# Fitting an antibody to a bacterial dehydratase

A phenylalanine sits in a loop between a helix and a strand on our target, a 3-hydroxyacyl-ACP dehydratase from Elusimicrobiaceae. Around it lies the surface that our antibody Fv is modelled to bind. Every structure and outcome here is a computed prediction, untested by experiment.

Target: MSLETALKNCFTGRRENRFLYLIPPGFPAFEGHFPGNPLLPAVCQTGLCADALSRQEGKPLEISAVARAKFMRPVLPGAQVQITLTPRPDGKTLCELADPISGQKFSQIIVQVKERV

Starting antibody: VH: QVQLQESGPGLVAPSQSLSITCTVSGFSLTDFVVNWVRQPPGKGLEWLGMILPEGVTYYNSALKSRLSISKDNSKSQVFLKMNSLHTDDTARYYCARADDLSMAYWGQGTTLTVSS VL: DIVLTQSPASLSASVGETVTITCRASGNVGNWLAWYQQKQGKSPQLLVYYYDKLADGVPSRFSGSGSGTQYSLKINSLQPEDFGSYYCQHGVNFVTTFGGGTKLEIK

Here is the predicted structure of the unmutated complex.
Amino acid sequence: MSLETALKNCFTGRRENRFLYLIPPGFPAFEGHFPGNPLLPAVCQTGLCADALSRQEGKPLEISAVARAKFMRPVLPGAQVQITLTPRPDGKTLCELADPISGQKFSQIIVQVKERV
Amino acid sequence: QVQLQESGPGLVAPSQSLSITCTVSGFSLTDFVVNWVRQPPGKGLEWLGMILPEGVTYYNSALKSRLSISKDNSKSQVFLKMNSLHTDDTARYYCARADDLSMAYWGQGTTLTVSS
Amino acid sequence: DIVLTQSPASLSASVGETVTITCRASGNVGNWLAWYQQKQGKSPQLLVYYYDKLADGVPSRFSGSGSGTQYSLKINSLQPEDFGSYYCQHGVNFVTTFGGGTKLEIK
């Protein structure tokens, strides 16, 4: 199973411009990242942003550039992640990853995407 | 308005198979998890399984070998199938939409009686 | 799988009393613990999610609390409509388990 497919399978719902994901403790990317301190890798977080954007736009999108990323709190095994998408004047998208209940922010990632062929 | 409604055969003989349909409205099956839960007469709630927006399924481990959940997103229908029925499978069967890992919206349920 | 143990299994109380129902998990559920009310002959209704958040329309006399493996539902000033069955539930790891239930009866 590809990482992209595994990330898509974490999607649990949409509420307006908010996209909800559950990251199970057995998610493959925790293996080896890091022993005794499992954290969701940055590449998985940008992959979730691409998935949320693909759902919003109704077409398959992939990341063409990460303009900026700020990681404030780790995404731990079993976390629920809300992604909020905000368009920017420069045509990129701000993706904010947060706990949907507490509001604690995990990361803020500015991405540029392109349609996948 | 979010609504879920179960429909099923009502009465089935032992060793046969069950098929129950959950018809939903007011939301898309591509945006929410749907759960199946049953309740035998006079007893508690038992989770059977769930289907995720992408179609991935998870099942109660004790019943996994007999259960199959599927859906048709275009018809707004979720299907529960259970093989090799026992009289102990007599219960009210519910479908429910999950919000934040909690079941905020429930159908009215449909009763299944497994009897000769 | 995480097992949820509710206590008491049944409880008798009078209108106006305060009661507490407990739910013990066999492992950490990360506060992803919900409470449901089920009246006789009706579908379950969500009362509390994420251990202490009230669902829409639920009266403030209901409250949830807890952490780790120990959770409670408190009902202040019981009303006639509060009698019925109560269930706790967790849903972590795409596995859902209900507690065995607590039947709340009028004394």
């Amino acid at each position: 199973m590809s990482l992209e497919t595994a990330l898509k399978n974490c999607f649990t719902g949409r509420r307006e411009n908010r996209f909800l994901y559950l990251i199970p403790p057995g998610f493959p990317a925790f293996e080896g990242h890091f022993p005794g301190n499992p954290l969701l890798p940055a590449v998985c977080q940008t992959g979730l942003c691409a998935d949320a954007l693909s759902r919003q736009e109704g077409k398959p999108l992939e990341i063409s550039a990460v303009a900026r990323a700020k990681f404030m709190r780790p995404v731990l095994p079993g976390a629920q992640v809300q992604i909020t998408l905000t368009p920017r004047p420069d045509g990129k998208t701000l993706c904010e990853l947060a706990d949907p209940i507490s509001g604690q922010k995990f990361s803020q990632i500015i991405v540029q995407v392109k349609e996948r062929v | 308005q979010v609504q879920l409604q179960e429909s099923g055969p009502g009465l089935v003989a032992p060793s046969q198979s069950l098929s129950i349909t959950c018809t939903v409205s007011g939301f898309s099956l591509t945006d929410f998890v749907v759960n199946w839960v049953r309740q035998p007469p006079g007893k508690g709630l038992e989770w059977l399984g769930m289907i995720l927006p992408e179609g991935v399924t998870y099942y109660n481990s004790a019943l996994k070998s007999r259960l199959s959940i599927s859906k048709d997103n275009s018809k707004s229908q979720v299907f529960l199938k259970m093989n090799s029925l026992h009289t102990d499978d007599t219960a009210r069967y519910y479908c429910a939409r999950a919000d934040d890992l909690s079941m905020a919206y429930w159908g009215q349920g449909t009763t299944l009686t497994v009897s000769s | 799988d995480i097992v949820l143990t509710q206590s008491p299994a049944s409880l008798s109380a009078s209108v106006g009393e305060t009661v507490t129902i407990t739910c013990r998990a066999s492992g950490n559920v990360g506060n992803w613990l919900a409470w449901y009310q089920q009246k006789q002959g009706k579908s379950p209704q969500l009362l509390v999610y994420y251990y202490d958040k009230l669902a829409d329309g639920v009266p403030s006399r209901f409250s949830g609390s807890g952490s780790g493996t120990q959770y409670s539902l408190k009902i202040n000033s019981l009303q006639p409509e509060d009698f019925g069955s109560y269930y706790c539930q967790h849903g972590v790891n795409f596995v859902t388990t209900f507690g065995g239930g607590t039947k709340l009866e009028i004394k």

Numbering runs sequentially along each chain. Each round changes the baseline, the best design so far.

## The heavy-chain and light-chain contact loops

Round 1. Do heavy-chain F32->Q and E54->D together gain or lose affinity?

Result: They lose a lot of predicted affinity, leaving no reliable pose. F32 only grazes target T12 and R14, while E54 rests on target K8 and forms a salt bridge with target R55. Losing the ring could unsettle its loop, or aspartate could be too short, but the pair doesn't tell us which.

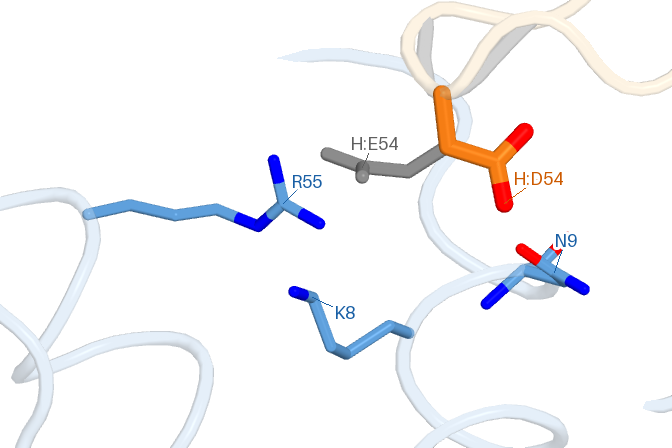
Heavy-chain E54->D on the earlier pose near target K8, N9 and R55, with the old side chain gray, the new one orange and the target blue. Only one of the repeated predictions is pictured each time, with dashes for its possible hydrogen bonds; the text follows the consensus of the predictions, so the two can differ.

Round 2. If we make light-chain F94->Y, do we lose affinity?

Result: Yes, predicted affinity falls. Phenylalanine lies against target L22 and P24. Tyrosine keeps L22 but trades P24 for target G78, and the pose shifts. The added hydroxyl may fit poorly on this nonpolar patch.

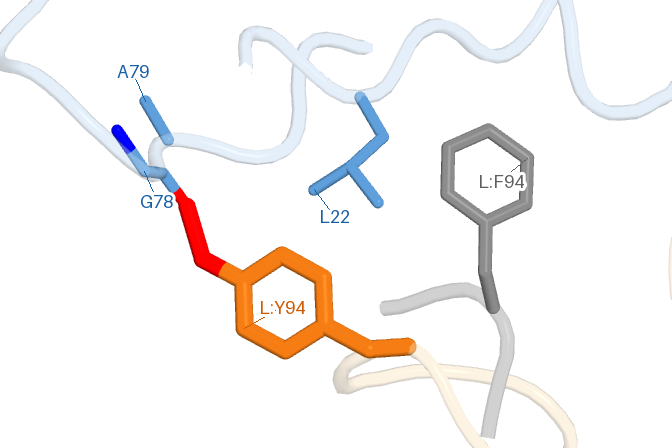
Light-chain F94->Y beside target L22, G78 and A79.

## The heavy-chain third loop

Round 3. Should we expect heavy-chain D100->G to leave binding intact, or alter it?

Result: Alter it, much for the better in the model. Aspartate makes a salt bridge with target R15 and a hydrogen bond to target Q80. Glycine gives these up and only brushes target L20 and Q80, while heavy-chain L101 settles against Q80. Perhaps holding a charge near greasy L20 costs more than those bonds repay. We carry glycine forward.

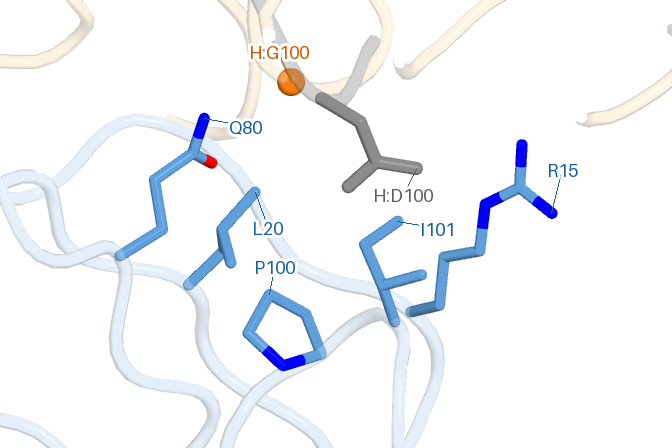
Heavy-chain D100->G among target R15, L20 and Q80.

Round 4. Is binding worse or better with heavy-chain G100->F and light-chain K53->N?

Result: Predicted binding is better, and both join the baseline. Phenylalanine reaches target L20, P100 and I101, a hydrophobic cluster suited to a ring. Light-chain 53 skims target I101 before and after. Elsewhere, heavy-chain E54 gains a salt bridge with target K8, and heavy-chain L101 leaves target Q80. The ring is a plausible cause, though it isn't tested alone.

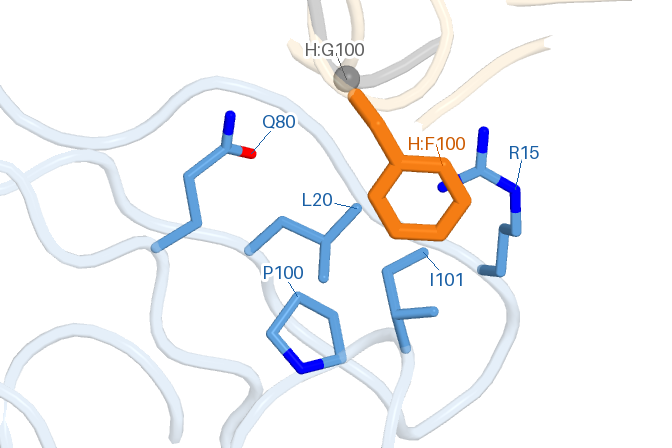
Heavy-chain G100->F with target L20, P100 and I101.

## Along the target's helix and strands

Round 5. Does affinity rise or fall with heavy-chain D31->N and light-chain F94->W?

Result: It falls sharply in the prediction. D31 rests on target R14 and shares a backbone hydrogen bond with it, whereas asparagine makes only glancing contact. Tryptophan spreads onto target I23, P25 and G78 but leaves target T12, and heavy-chain D99 loses its salt bridge with target R15. The bigger ring may displace the antibody, though either change could be responsible.

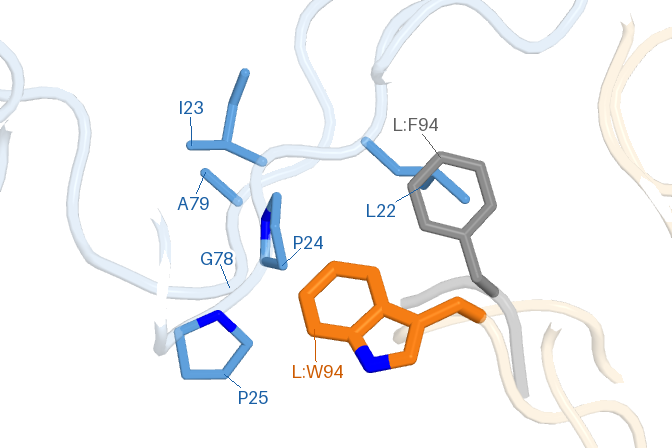
Light-chain F94->W near target L22, I23, P24, P25 and G78.

Round 6. If we make heavy-chain P53->F, does affinity suffer?

Result: Yes, predicted affinity drops steeply, and no dependable pose remains. Proline nestles against target F11, the loop phenylalanine, and its neighbour T12. Its compact ring also restrains the backbone, so a replacement may spoil both the fit and the loop's shape.

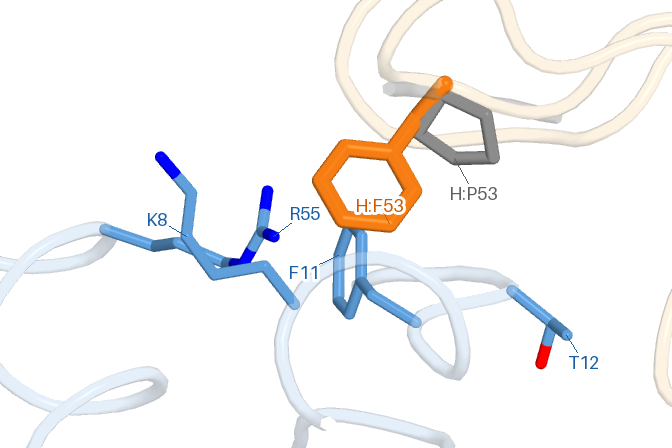
Heavy-chain P53->F on the earlier pose beside target F11 and T12.

Round 7. Should we expect heavy-chain E54->Q and light-chain G30->R to alter binding?

Result: Yes, for the better in the model, so both are kept. Glutamine swaps salt bridges with target K8 and R55 for hydrogen bonds to the backbone of target K8 and F11, and leans on F11. Unlike glutamate, its amide can donate hydrogen bonds. Arginine reaches where glycine has no steady contact, lying on target L76 and bonding to the backbone of target P77.

The backbones of heavy-chain F100 and light-chain G91 also gain bonds to target Q80, and light-chain F94 meets target C10, while heavy-chain D31 stops leaning on target R14. The two changes can't be credited separately.

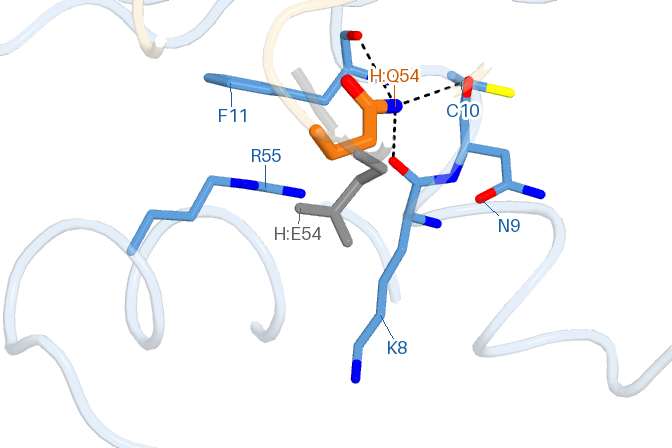
Heavy-chain E54->Q with target K8, F11 and R55.

## The third loops of both chains

Round 8. Is binding worse or better with light-chain N93->S?

Result: Neither, as predicted binding is about the same. Asparagine rests on target P25, while the smaller serine just brushes P25 and target L22. That contact seems to contribute little. The baseline keeps asparagine.

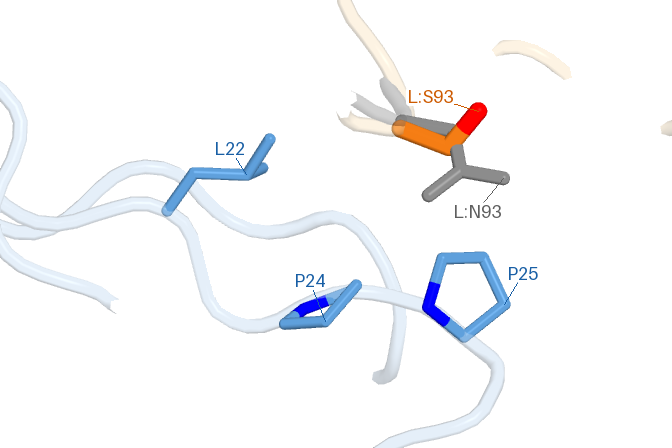
Light-chain N93->S near target L22, P24 and P25.

Round 9. Does heavy-chain L101->E gain or lose affinity?

Result: It loses predicted affinity. Leucine sits against target T12, but glutamate only grazes target Q80. Both backbone bonds to Q80 disappear, as does the contact of light-chain R30 with target L76, although heavy-chain D31 leans on target R14 again. A charge here probably disturbs the surrounding fit.

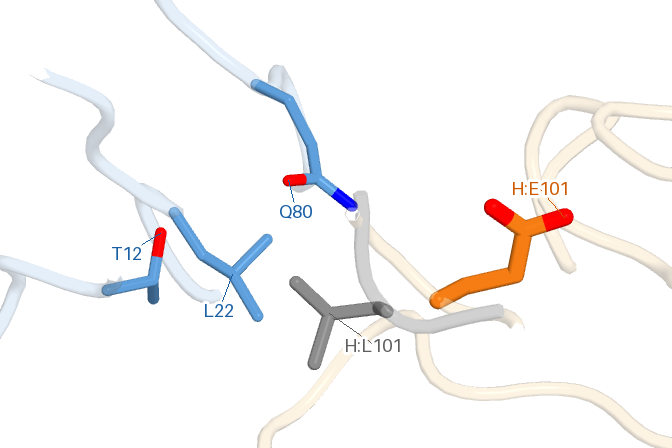
Heavy-chain L101->E among target T12, L22 and Q80.

## Around target F11 and T12

Round 10. If we make heavy-chain L52->Q and P53->R, do we lose affinity?

Result: Yes, the predicted loss is large, with no trustworthy pose. L52 has only light contact with target N9 and F11, while P53 sits directly on target F11 and T12. Round 6 makes the lost proline a suspect, but glutamine may contribute.

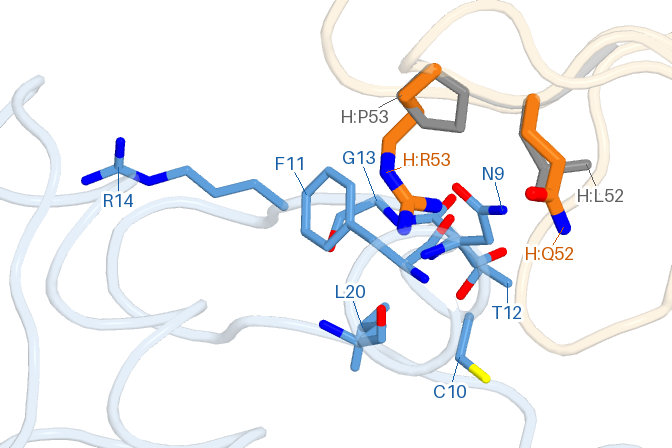
Heavy-chain L52->Q and P53->R on the earlier pose near target N9, F11 and T12.

Round 11. Should we expect heavy-chain P53->V and light-chain F94->G to leave binding intact?

Result: No, modelled binding is far worse, and the pose becomes uncertain. Valine is close to proline in size but lacks its backbone constraint. Glycine removes the ring that covers target C10, T12, L22 and P24. Either loss might be enough.

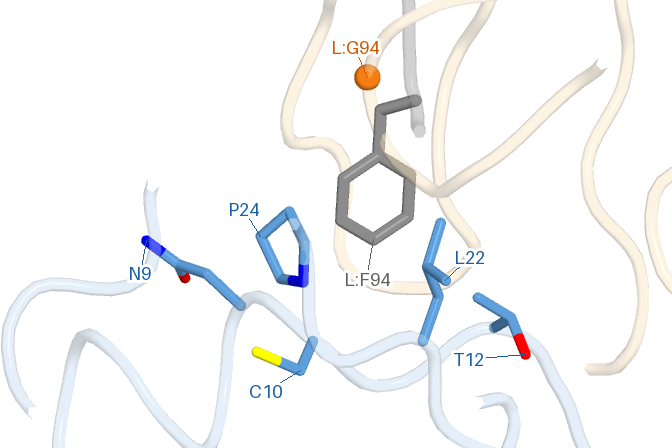
Light-chain F94->G on the earlier pose beside target C10, T12, L22 and P24.

## The first loops and their neighbours

Round 12. Is binding worse or better with light-chain W32->Y and N93->D?

Result: Neither, with little difference predicted. Tryptophan lies against target Q80 and I101. Tyrosine keeps Q80 and exchanges I101 for a hydrogen bond to target D99, possibly an even trade. Aspartate rests on target P25 just as asparagine does. The baseline stands.

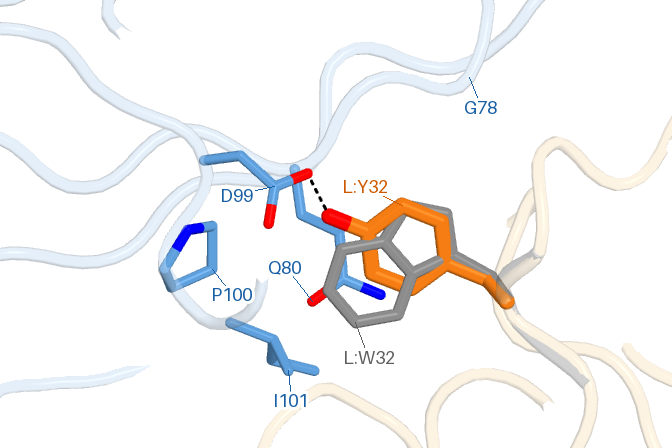
Light-chain W32->Y with target Q80, D99 and I101.

Round 13. Does affinity rise or fall with heavy-chain T30->Y?

Result: Predicted affinity stays about level. Both side chains merely skim target F11, so the ring seems to find little to hold. Light-chain Y50 gains a hydrogen bond to target D99, without evident benefit. Threonine stays.

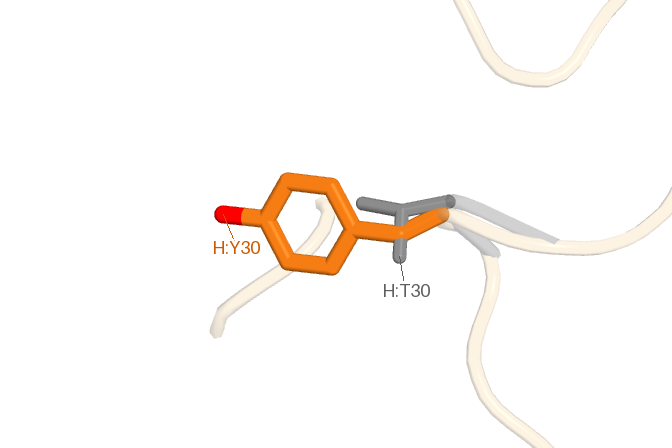
Heavy-chain T30->Y, with no target residue close enough to draw.

## The faces over target F11 and Q80

Round 14. If we make heavy-chain P53->D, do we lose affinity?

Result: Yes, the model predicts a severe loss and cannot place the antibody reliably. Aspartate replaces the nonpolar ring against target F11 and T12 with a charge. Since hydrophobic phenylalanine also fares badly, proline's particular shape probably matters.

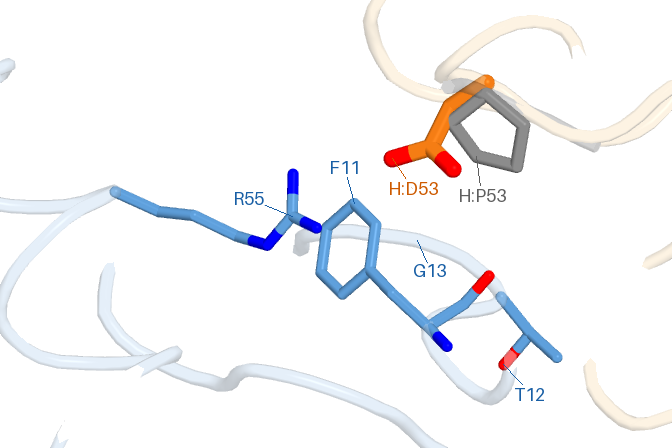
Heavy-chain P53->D on the earlier pose near target F11, T12 and G13.

Round 15. Should we expect heavy-chain F100->Y and light-chain W32->Y to alter binding?

Result: No, predicted binding is essentially intact. Heavy-chain Y100 keeps phenylalanine's contacts with target L20, P100 and I101, and its backbone bond to target Q80. Light-chain Y32 gives up I101 but bonds to target D99 and the Q80 backbone. Both spots appear to accept tyrosine, though neither change is adopted.

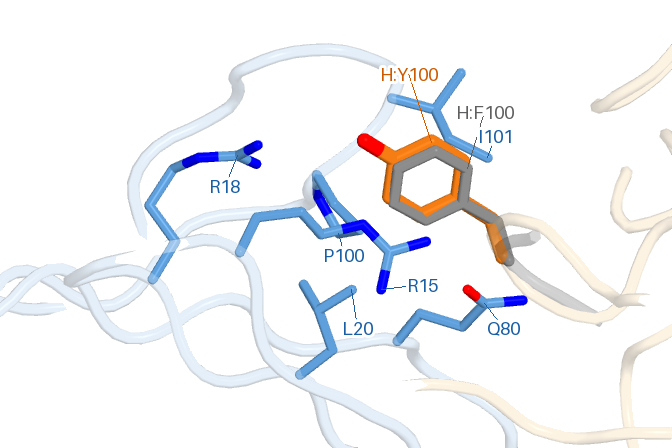
Heavy-chain F100->Y among target L20, Q80, P100 and I101.

Round 16. Is binding worse or better with heavy-chain P53->Q and light-chain V92->L?

Result: Much worse in the prediction, with no settled pose. The pair replaces the proline on target F11 and T12 and enlarges the valine on target G78. Losing proline alone does comparable damage in rounds 6 and 14, so we learn little about leucine.

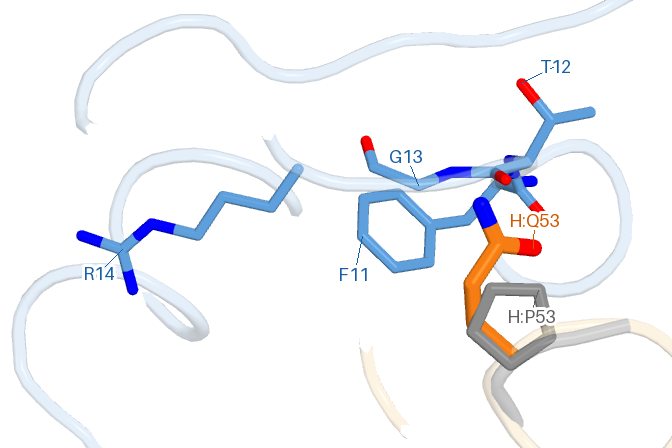
Heavy-chain P53->Q on the earlier pose beside target F11 and T12.

## Beside target R14 and P25

Round 17. Do heavy-chain D31->E and light-chain N93->V gain or lose affinity?

Result: They lose a great deal of predicted affinity. Glutamate keeps the backbone bond to target R14 and adds packing there, valine still rests on target P25, and light-chain R30 slips off target L76. These modest differences don't explain so large a drop.

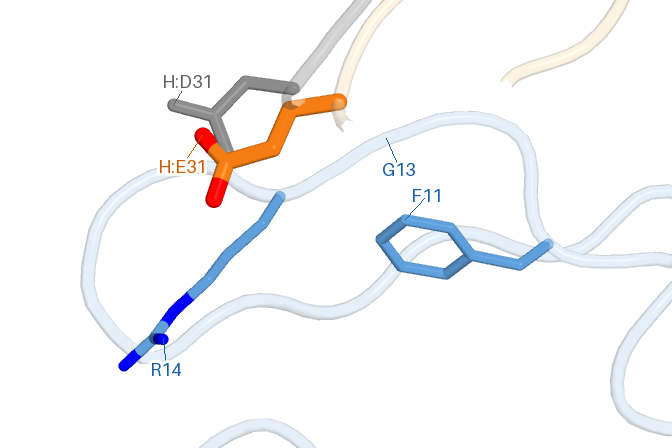
Heavy-chain D31->E near target F11, G13 and R14.

## What this target wants

The best design is the round 7 baseline, carrying heavy-chain E54->Q and D100->F with light-chain G30->R and K53->N. It is predicted to bind far better than the start, with a confidently modelled interface.

Final antibody: VH: QVQLQESGPGLVAPSQSLSITCTVSGFSLTDFVVNWVRQPPGKGLEWLGMILPQGVTYYNSALKSRLSISKDNSKSQVFLKMNSLHTDDTARYYCARADFLSMAYWGQGTTLTVSS VL: DIVLTQSPASLSASVGETVTITCRASGNVRNWLAWYQQKQGKSPQLLVYYYDNLADGVPSRFSGSGSGTQYSLKINSLQPEDFGSYYCQHGVNFVTTFGGGTKLEIK

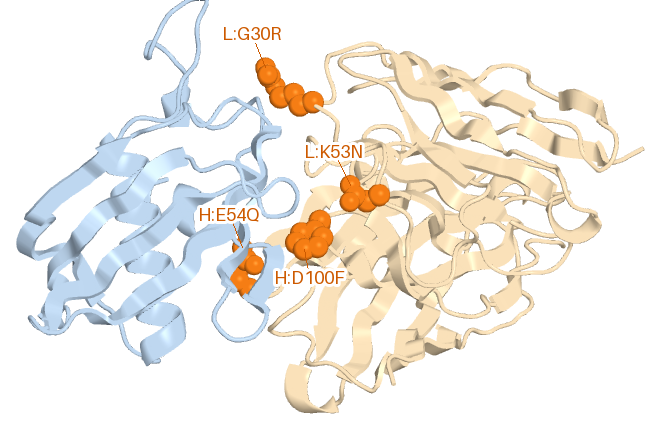
The final complex, with the target pale blue, the antibody pale orange and the changed side chains as orange spheres.

The predictions favor nonpolar contacts at the core: heavy-chain P53 on target F11 and T12, heavy-chain L101 on T12, and light-chain F94 across target C10, T12, L22 and P24. Heavy-chain 100 suits phenylalanine, or apparently tyrosine, against target L20, P100 and I101.

Around that core, they favor hydrogen bonds to the target backbone from heavy-chain Q54 and light-chain R30, tested as a pair. The best model also has antibody backbone bonds to target R14 and Q80, and a salt bridge from heavy-chain D99 to target R15. Heavy-chain 30 and light-chain 32 tolerate tyrosine, and light-chain 93 tolerates small polar side chains.

The predictions argue against replacing heavy-chain P53 or light-chain F94, and against acids at heavy-chain 100 or 101, even where a salt bridge is on offer. They also lean toward keeping heavy-chain D31 and F32, though changes there were only tried in pairs.